User: The target is an ankyrin repeat domain-containing protein from Roseobacteraceae: MRNVHAQRGQALKEDPPDIFKAARDNDILELRMAIEDGQSLQTTQIATGFTPVHVAAMRGSVTFIKVAMELDPDTSWMQDIALRTPFDHAAARRDREAMKYLHLAMYPGV

The starting nanobody, numbered sequentially, is: QVQLVESGGGLVQVGGSLRLSCVVSGSISINGFIGWYRQAPGKRREMVADIIDDIAIFYAGSVKGRFTISRDNAKKTSYLQMNNVKPEDTGVYYCRLLKKRTYWGQGTQVTVSS

Predicted structure:
Amino acid sequence: MRNVHAQRGQALKEDPPDIFKAARDNDILELRMAIEDGQSLQTTQIATGFTPVHVAAMRGSVTFIKVAMELDPDTSWMQDIALRTPFDHAAARRDREAMKYLHLAMYPGV
Amino acid sequence: QVQLVESGGGLVQVGGSLRLSCVVSGSISINGFIGWYRQAPGKRREMVADIIDDIAIFYAGSVKGRFTISRDNAKKTSYLQMNNVKPEDTGVYYCRLLKKRTYWGQGTQVTVSS
């Protein structure tokens, strides 16, 4: 019983961590494991230019976005092959909460 | 540059308490994952406790209910309150800050004796 949290973490580690899966699934534990594994929020998918934060914005993974902006806020400005930022994808979904976290990262200090 | 300095380690009797501190210096906030790992002789370094802002706290099952992690953003400090310590809690305790990369402290020894 004392290992319940460690068992949950171990169960989630049966597959290697995947930062894009974390983004799709709004999974901050997998995000943490992916970065510890050496994966980067700045990584892009070749065909689209999507970063993990782009994917999160497209999927409505708001908790992932909130954490990602604490870890690496500069990724808020990265553009996919269509020159869209993660904010543009959140706006297309009309996701006000995701837009808020992304906007704060894009324009700090105001 | 960025430096993490642990303190508060030492000798503690079984059933006792100890409070570890980790002070982060340099041009960096402690926003992100800040936590504590430990390594016993001959074992891998393992997560003990980890906290992400006001969003979530994670504990290893072996310490849940006995250890409490906290942070003070103004002091750029993380604390690990260790209560009801056991012999298996013996090891070197490392502070770790995870942002876009990982920052480690040098560690502080905790030895639980009967």
């Amino acid at each position: 019983m004392r290992n319940v949290h460690a068992q949950r973490g171990q169960a989630l580690k049966e597959d290697p961590p995947d930062i894009f899966k974390a983004a799709r699934d709004n999974d901050i534990l997998e995000l943490r494991m992916a970065i510890e594994d050496g994966q980067s929020l700045q990584t892009t998918q070749i065909a689209t230019g999507f970063t993990p934060v782009h994917v999160a914005a497209m999927r409505g993974s708001v908790t992932f976005i909130k954490v990602a902006m604490e870890l690496d806020p500069d990724t808020s400005w990265m553009q996919d092959i269509a020159l869209r930022t993660p904010f543009d994808h959140a706006a297309a979904r009309r996701d006000r909460e995701a837009m808020k976290y992304l906007h704060l990262a894009m324009y700090p200090g105001v | 540059q960025v430096q993490l300095v642990e303190s508060g380690g030492g000798l503690v009797q079984v059933g006792g308490s100890l409070r570890l501190s980790c002070v982060v210096s340099g041009s960096i906030s402690i926003n992100g994952f800040i936590g504590w790992y430990r390594q016993a002789p001959g074992k891998r370094r393992e997560m003990v406790a980890d906290i992400i802002d006001d969003i979530a706290i994670f504990y290893a099952g072996s310490v849940k209910g006995r250890f409490t992690i906290s942070r003070d953003n103004a002091k750029k400090t993380s604390y690990l309150q260790m209560n009801n310590v056991k012999p298996e809690d013996t090891g070197v305790y490392y502070c770790r800050l995870l942002k876009k990369r990982t920052y480690w402290g040098q560690g502080t020894q905790v030895t639980v004796s009967s």

Reply: All structures and outcomes here come from computational prediction, not from an assay.

User: Does the F33Y/Y59A variant outperform the starting sequence at binding?

Reply: No, it is predicted to underperform badly. Binder F33 rests against target R32, V67 and L71, whereas Y33 meets target F87, A91 and M99 in a different pose. Binder position 59 makes no lasting contact either way, but neither substitution is isolated.

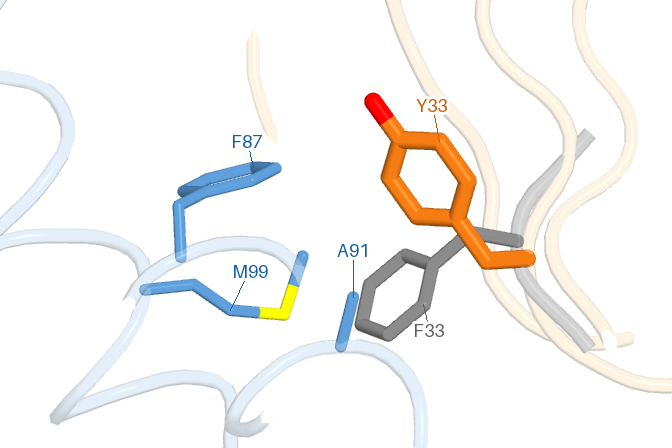
F33Y near target F87, A91 and M99, with the old binder overlaid on the new pose (old side chain gray, new orange, target blue). The close-ups each come from a single predicted structure, whose polar contacts are dashed; a bond that most other predictions lack is treated as absent in the text.

User: True or false: I55D/K100R binds less tightly than the parent sequence.

Reply: True, predicted binding is far weaker. In the parent, I55 touches target K66, while K100 touches target D72 and shares a backbone hydrogen bond with target L71. The variant has no reliable placement to explain the loss.

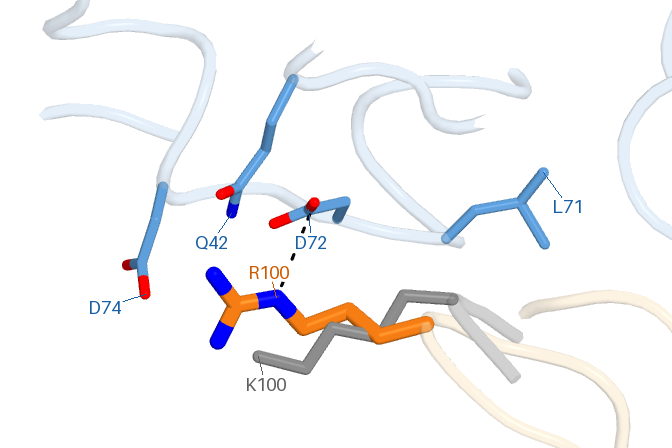
K100R beside target Q42, L71, D72 and D74.

User: Does G32R/I55L do anything to binding at all?

Reply: Yes, it greatly weakens predicted binding. Binder G32, in CDR1, grazes target E70 and L71, so arginine may not fit. Without a dependable pose, though, I55L remains a suspect too.

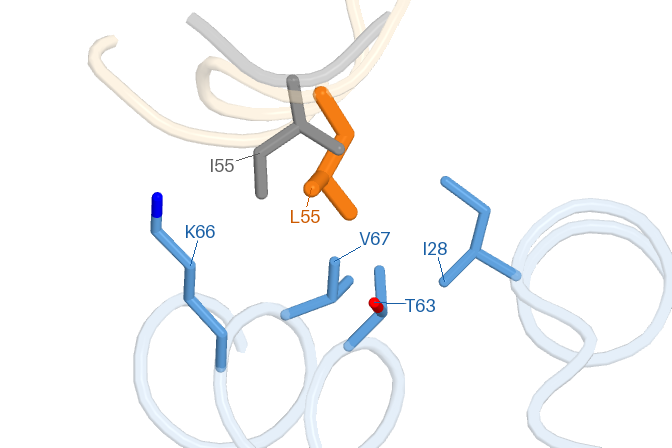
I55L overlaid on the earlier pose, with target I28, T63, K66 and V67.

User: Can I52M/D53Y be regarded as beneficial for engaging the target?

Reply: No, it is predicted to be detrimental. In CDR2, M52 keeps isoleucine's contact with target V67, but Y53 loses aspartate's contact with target E70. That loss may outweigh any relief from separating two negative charges, or methionine may fit less well.

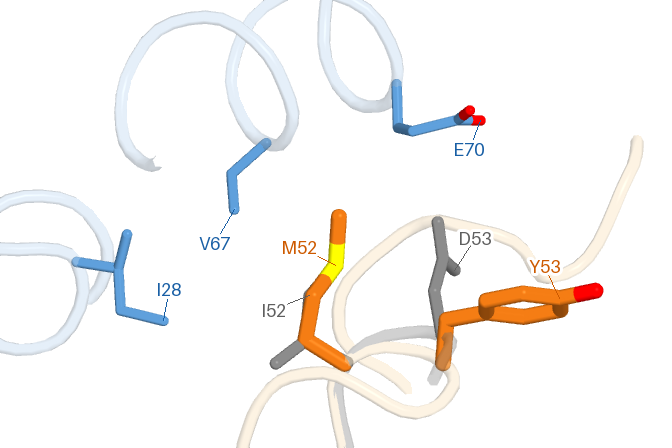
I52M and D53Y with target I28, V67 and E70.

User: Is I52V/A56I an improvement or a regression?

Reply: A predicted improvement, and it becomes the parent sequence. V52 still meets target V67, and I56 packs against target I28, which alanine only brushed. Binder F33 also reaches I28, G32 gains a backbone hydrogen bond to target E70 as N31 loses its own bond, and D53 replaces D54 and I55 against target K66. Better hydrophobic coverage of I28 plausibly helps, though the credit belongs to the pair.

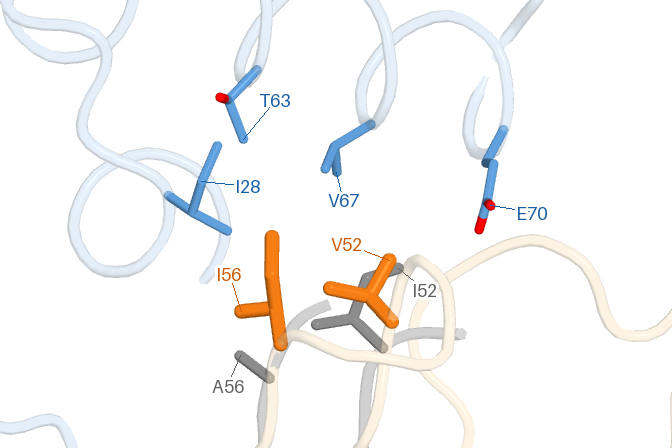
I52V and A56I with target I28, T63, V67 and E70.

User: Does F33E outperform this new parent?

Reply: No, it falls far behind in the prediction and has no trustworthy pose. The binder's F33 ring lies against target I28, R32, V67 and L71, a largely hydrophobic patch that probably suits a carboxylate poorly.

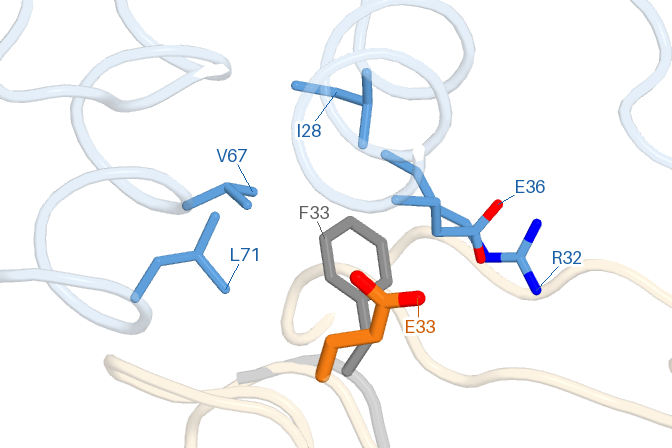
F33E overlaid on the earlier pose, with target I28, R32, E36, V67 and L71.

User: True or false: R96W binds less tightly than the parent.

Reply: True, much less tightly, as modelled. R96, in CDR3, forms a salt bridge with target E36 despite sitting near the positive target R32. Tryptophan touches both but cannot pair charges, and the bridge from binder R71 to target E70 also disappears. Packing seems a poor replacement for these bridges.

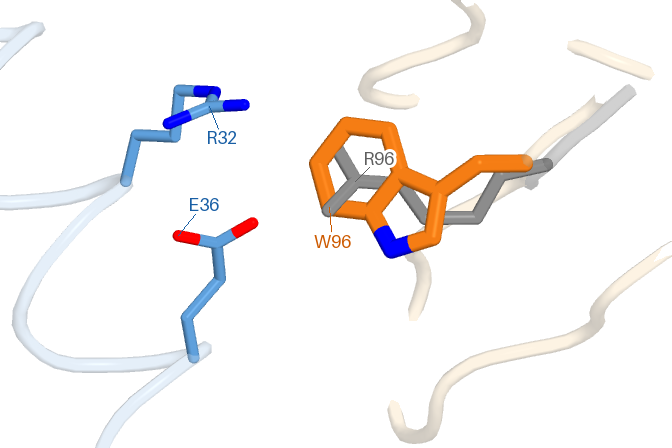
R96W with target R32 and E36.

User: Does N31D/D50N affect binding at all?

Reply: Yes, computed binding weakens sharply, and the pose becomes uncertain. In the parent, N31 touches target E70 and D50 forms a salt bridge with target R32. Adding an acid beside E70 or neutralizing R32's partner could each hurt.

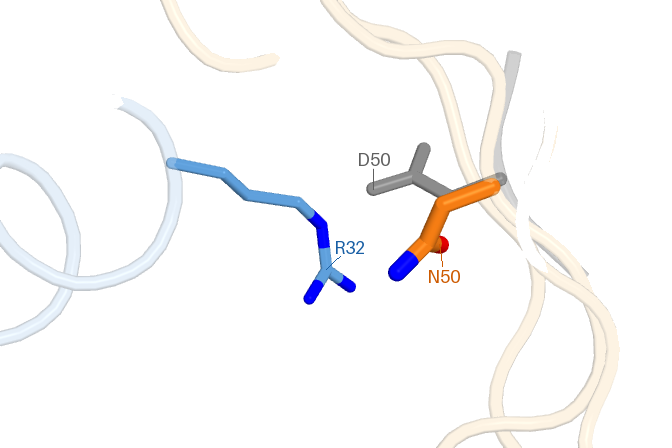
D50N overlaid on the earlier pose, with target R32.

User: Can G32S/F58Y be considered beneficial?

Reply: No, it is predicted to be strongly detrimental. S32 lacks glycine's backbone bond to target E70, and Y58 loses phenylalanine's contacts with target I28, L29 and R32. The pose shifts, and binder Y37 loses its hydrogen bonds to target R32 and E36.

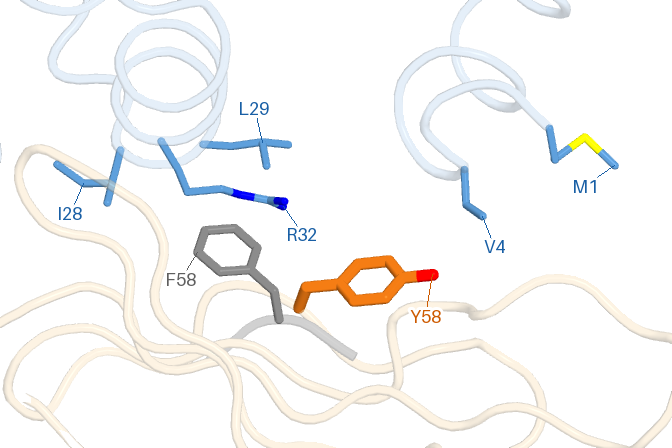
F58Y in the double variant, with target M1, V4, I28, L29 and R32.

User: Is F58Y alone an improvement or a regression?

Reply: Neither; it is predicted to perform about on par, so the parent stays. Y58 keeps target L29 and R32 but not I28, and binder Y37 loses its bond to target E36. The added hydroxyl appears tolerable.

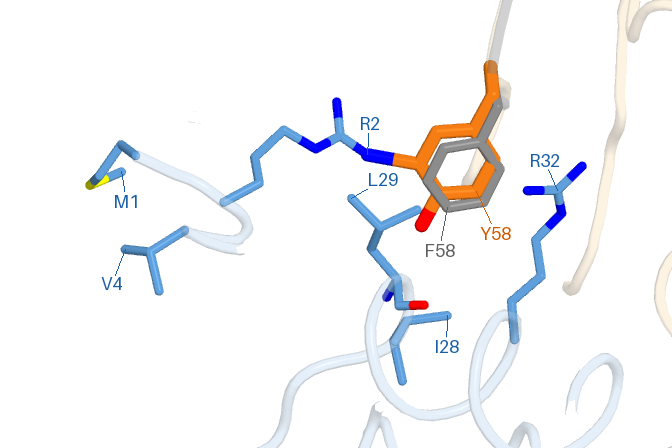
F58Y with target M1, R2, V4, I28, L29 and R32.

User: Does G32S alone outperform the parent?

Reply: No, its predicted binding is far worse. S32 only skims target E70 and L71; the backbone bond to E70 goes, as does binder R71's salt bridge. This substitution could account for the pair's failure, perhaps because the loop needs glycine's small size or flexibility.

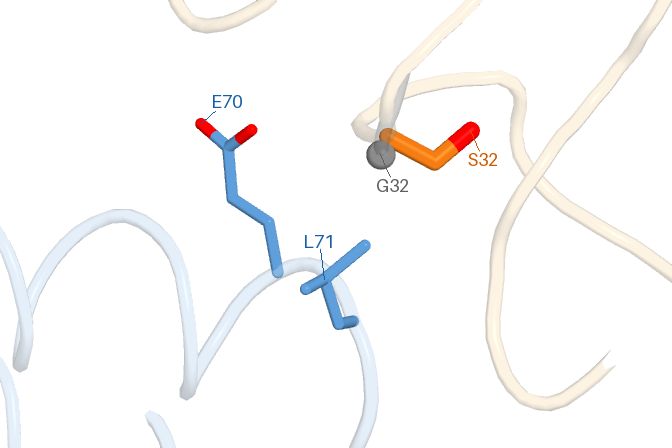
G32S with target E70 and L71.

User: True or false: I55T/T102E binds less tightly than the parent.

Reply: False; it is predicted to bind more tightly and becomes the parent sequence. Binder position 55 has no stable contact before or after. In CDR3, E102 approaches the like-charged target E36 where threonine made no steady contact, and binder Y37 loses its bond to E36. These contacts do not explain the gain.

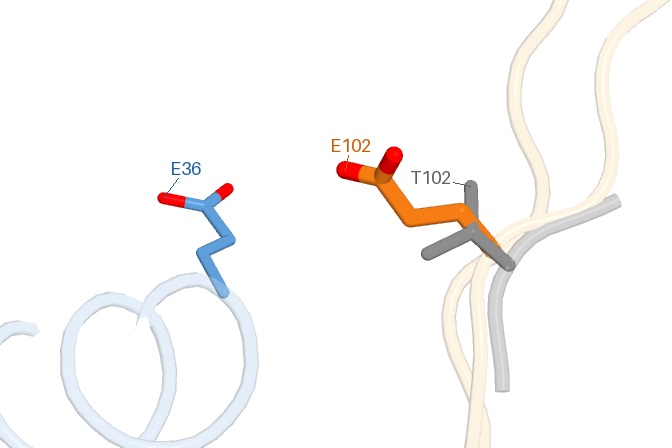
T102E with target E36.

User: Does D53A do anything to binding?

Reply: Yes, it strengthens predicted binding and is carried forward. D53 forms a salt bridge with target K66 but sits near the negative target E70. Alanine gives up the bridge, still touches K66 and gains a backbone hydrogen bond to E70. Removing repulsion with a small residue probably helps; the bulky tyrosine in I52M/D53Y also removes the charge but loses contact.

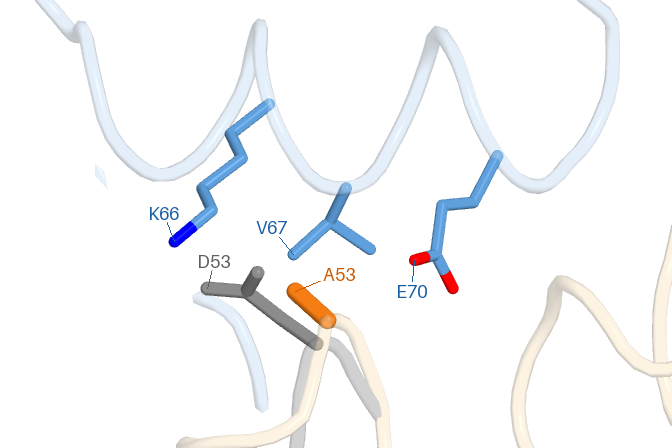
D53A with target K66, V67 and E70.

User: Is G32I/V52P beneficial for engaging the target?

Reply: No, it is highly detrimental in the prediction. I32 packs against target V67, E70 and L71, and P52 trades target V67 for I28. Binder D54 regains a salt bridge with target K66, but positions 32 and 53 lose their backbone bonds to E70, and I56 leaves I28. Either substitution could distort its loop.

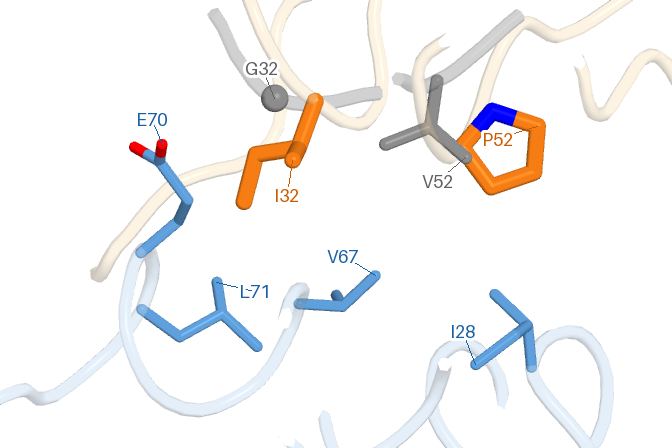
G32I and V52P with target I28, V67, E70 and L71, the old binder overlaid on the new pose.

User: Is F58K/K99Y an improvement or a regression?

Reply: A large predicted regression. Y99 touches target L71 and hydrogen-bonds to its backbone, where lysine hardly reached. However, K58 loses phenylalanine's contacts with target I28 and L29, binder I56 leaves I28, and G32 loses its bond to target E70. A charge facing that hydrophobic patch is a plausible cause, though not an isolated one.

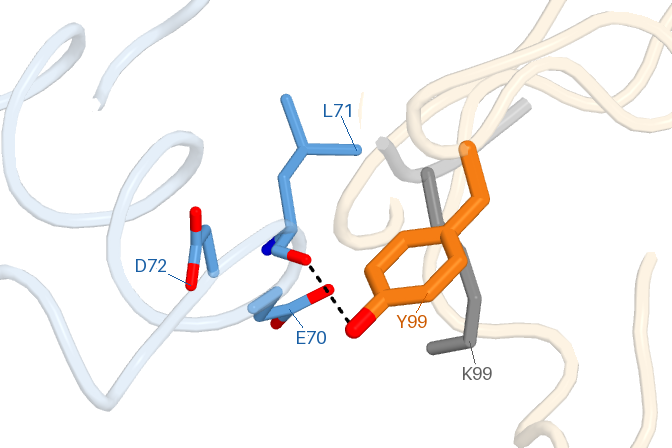
K99Y with target E70, L71 and D72.

User: Does F58L/K100A outperform the parent?

Reply: No, it is predicted to underperform. L58 keeps target L29 but exchanges I28 for R32, while A100 loses lysine's contact with target D72 and merely grazes I35. Either loss may matter, even though binder L98 gains contact with target E36.

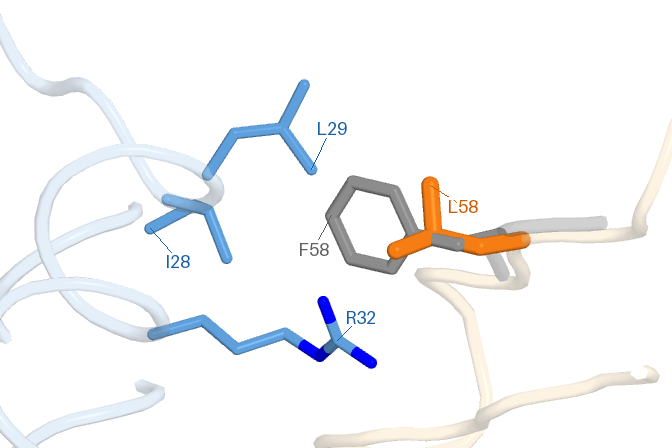
F58L with target I28, L29 and R32.

User: Which design comes out best?

Reply: The one carrying I52V, D53A, I55T, A56I and T102E, predicted to bind far better than the start, with a confidently modelled interface: QVQLVESGGGLVQVGGSLRLSCVVSGSISINGFIGWYRQAPGKRREMVADIVADTIIFYAGSVKGRFTISRDNAKKTSYLQMNNVKPEDTGVYYCRLLKKREYWGQGTQVTVSS

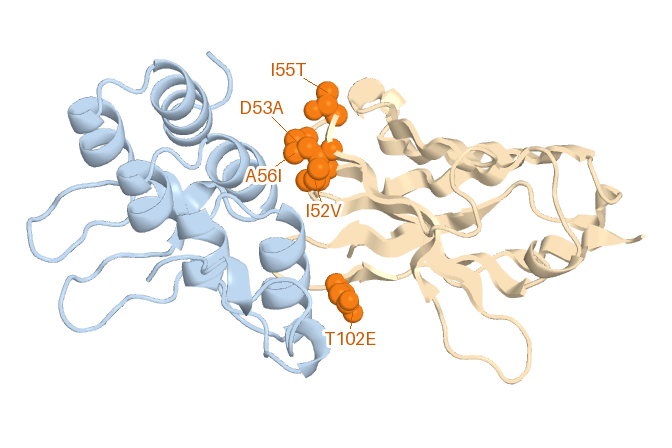
The final complex, with the target pale blue, the binder pale orange and side chains that differ from the start as orange spheres.

User: What does this target want from a binder?

Reply: The predictions favor hydrophobic coverage of the target's helices: binder F33 against I28, V67 and L71, V52 against V67, I56 against I28, and L98 against I35. Binder position 58 suits phenylalanine or tyrosine beside target L29. They also favor glycine at binder position 32 and alanine at 53, whose backbones bond to target E70. Binder D50, R71 and R96 supply opposite charges for target R32, E70 and E36 respectively, with binder K100 beside target D72.

The clearest substitutions to avoid are G32S, F33E and R96W. Larger residues at binder position 32, proline at 52, nonaromatic residues at 58, and replacements for D50 or K100 also fare poorly, but that evidence comes only from paired substitutions.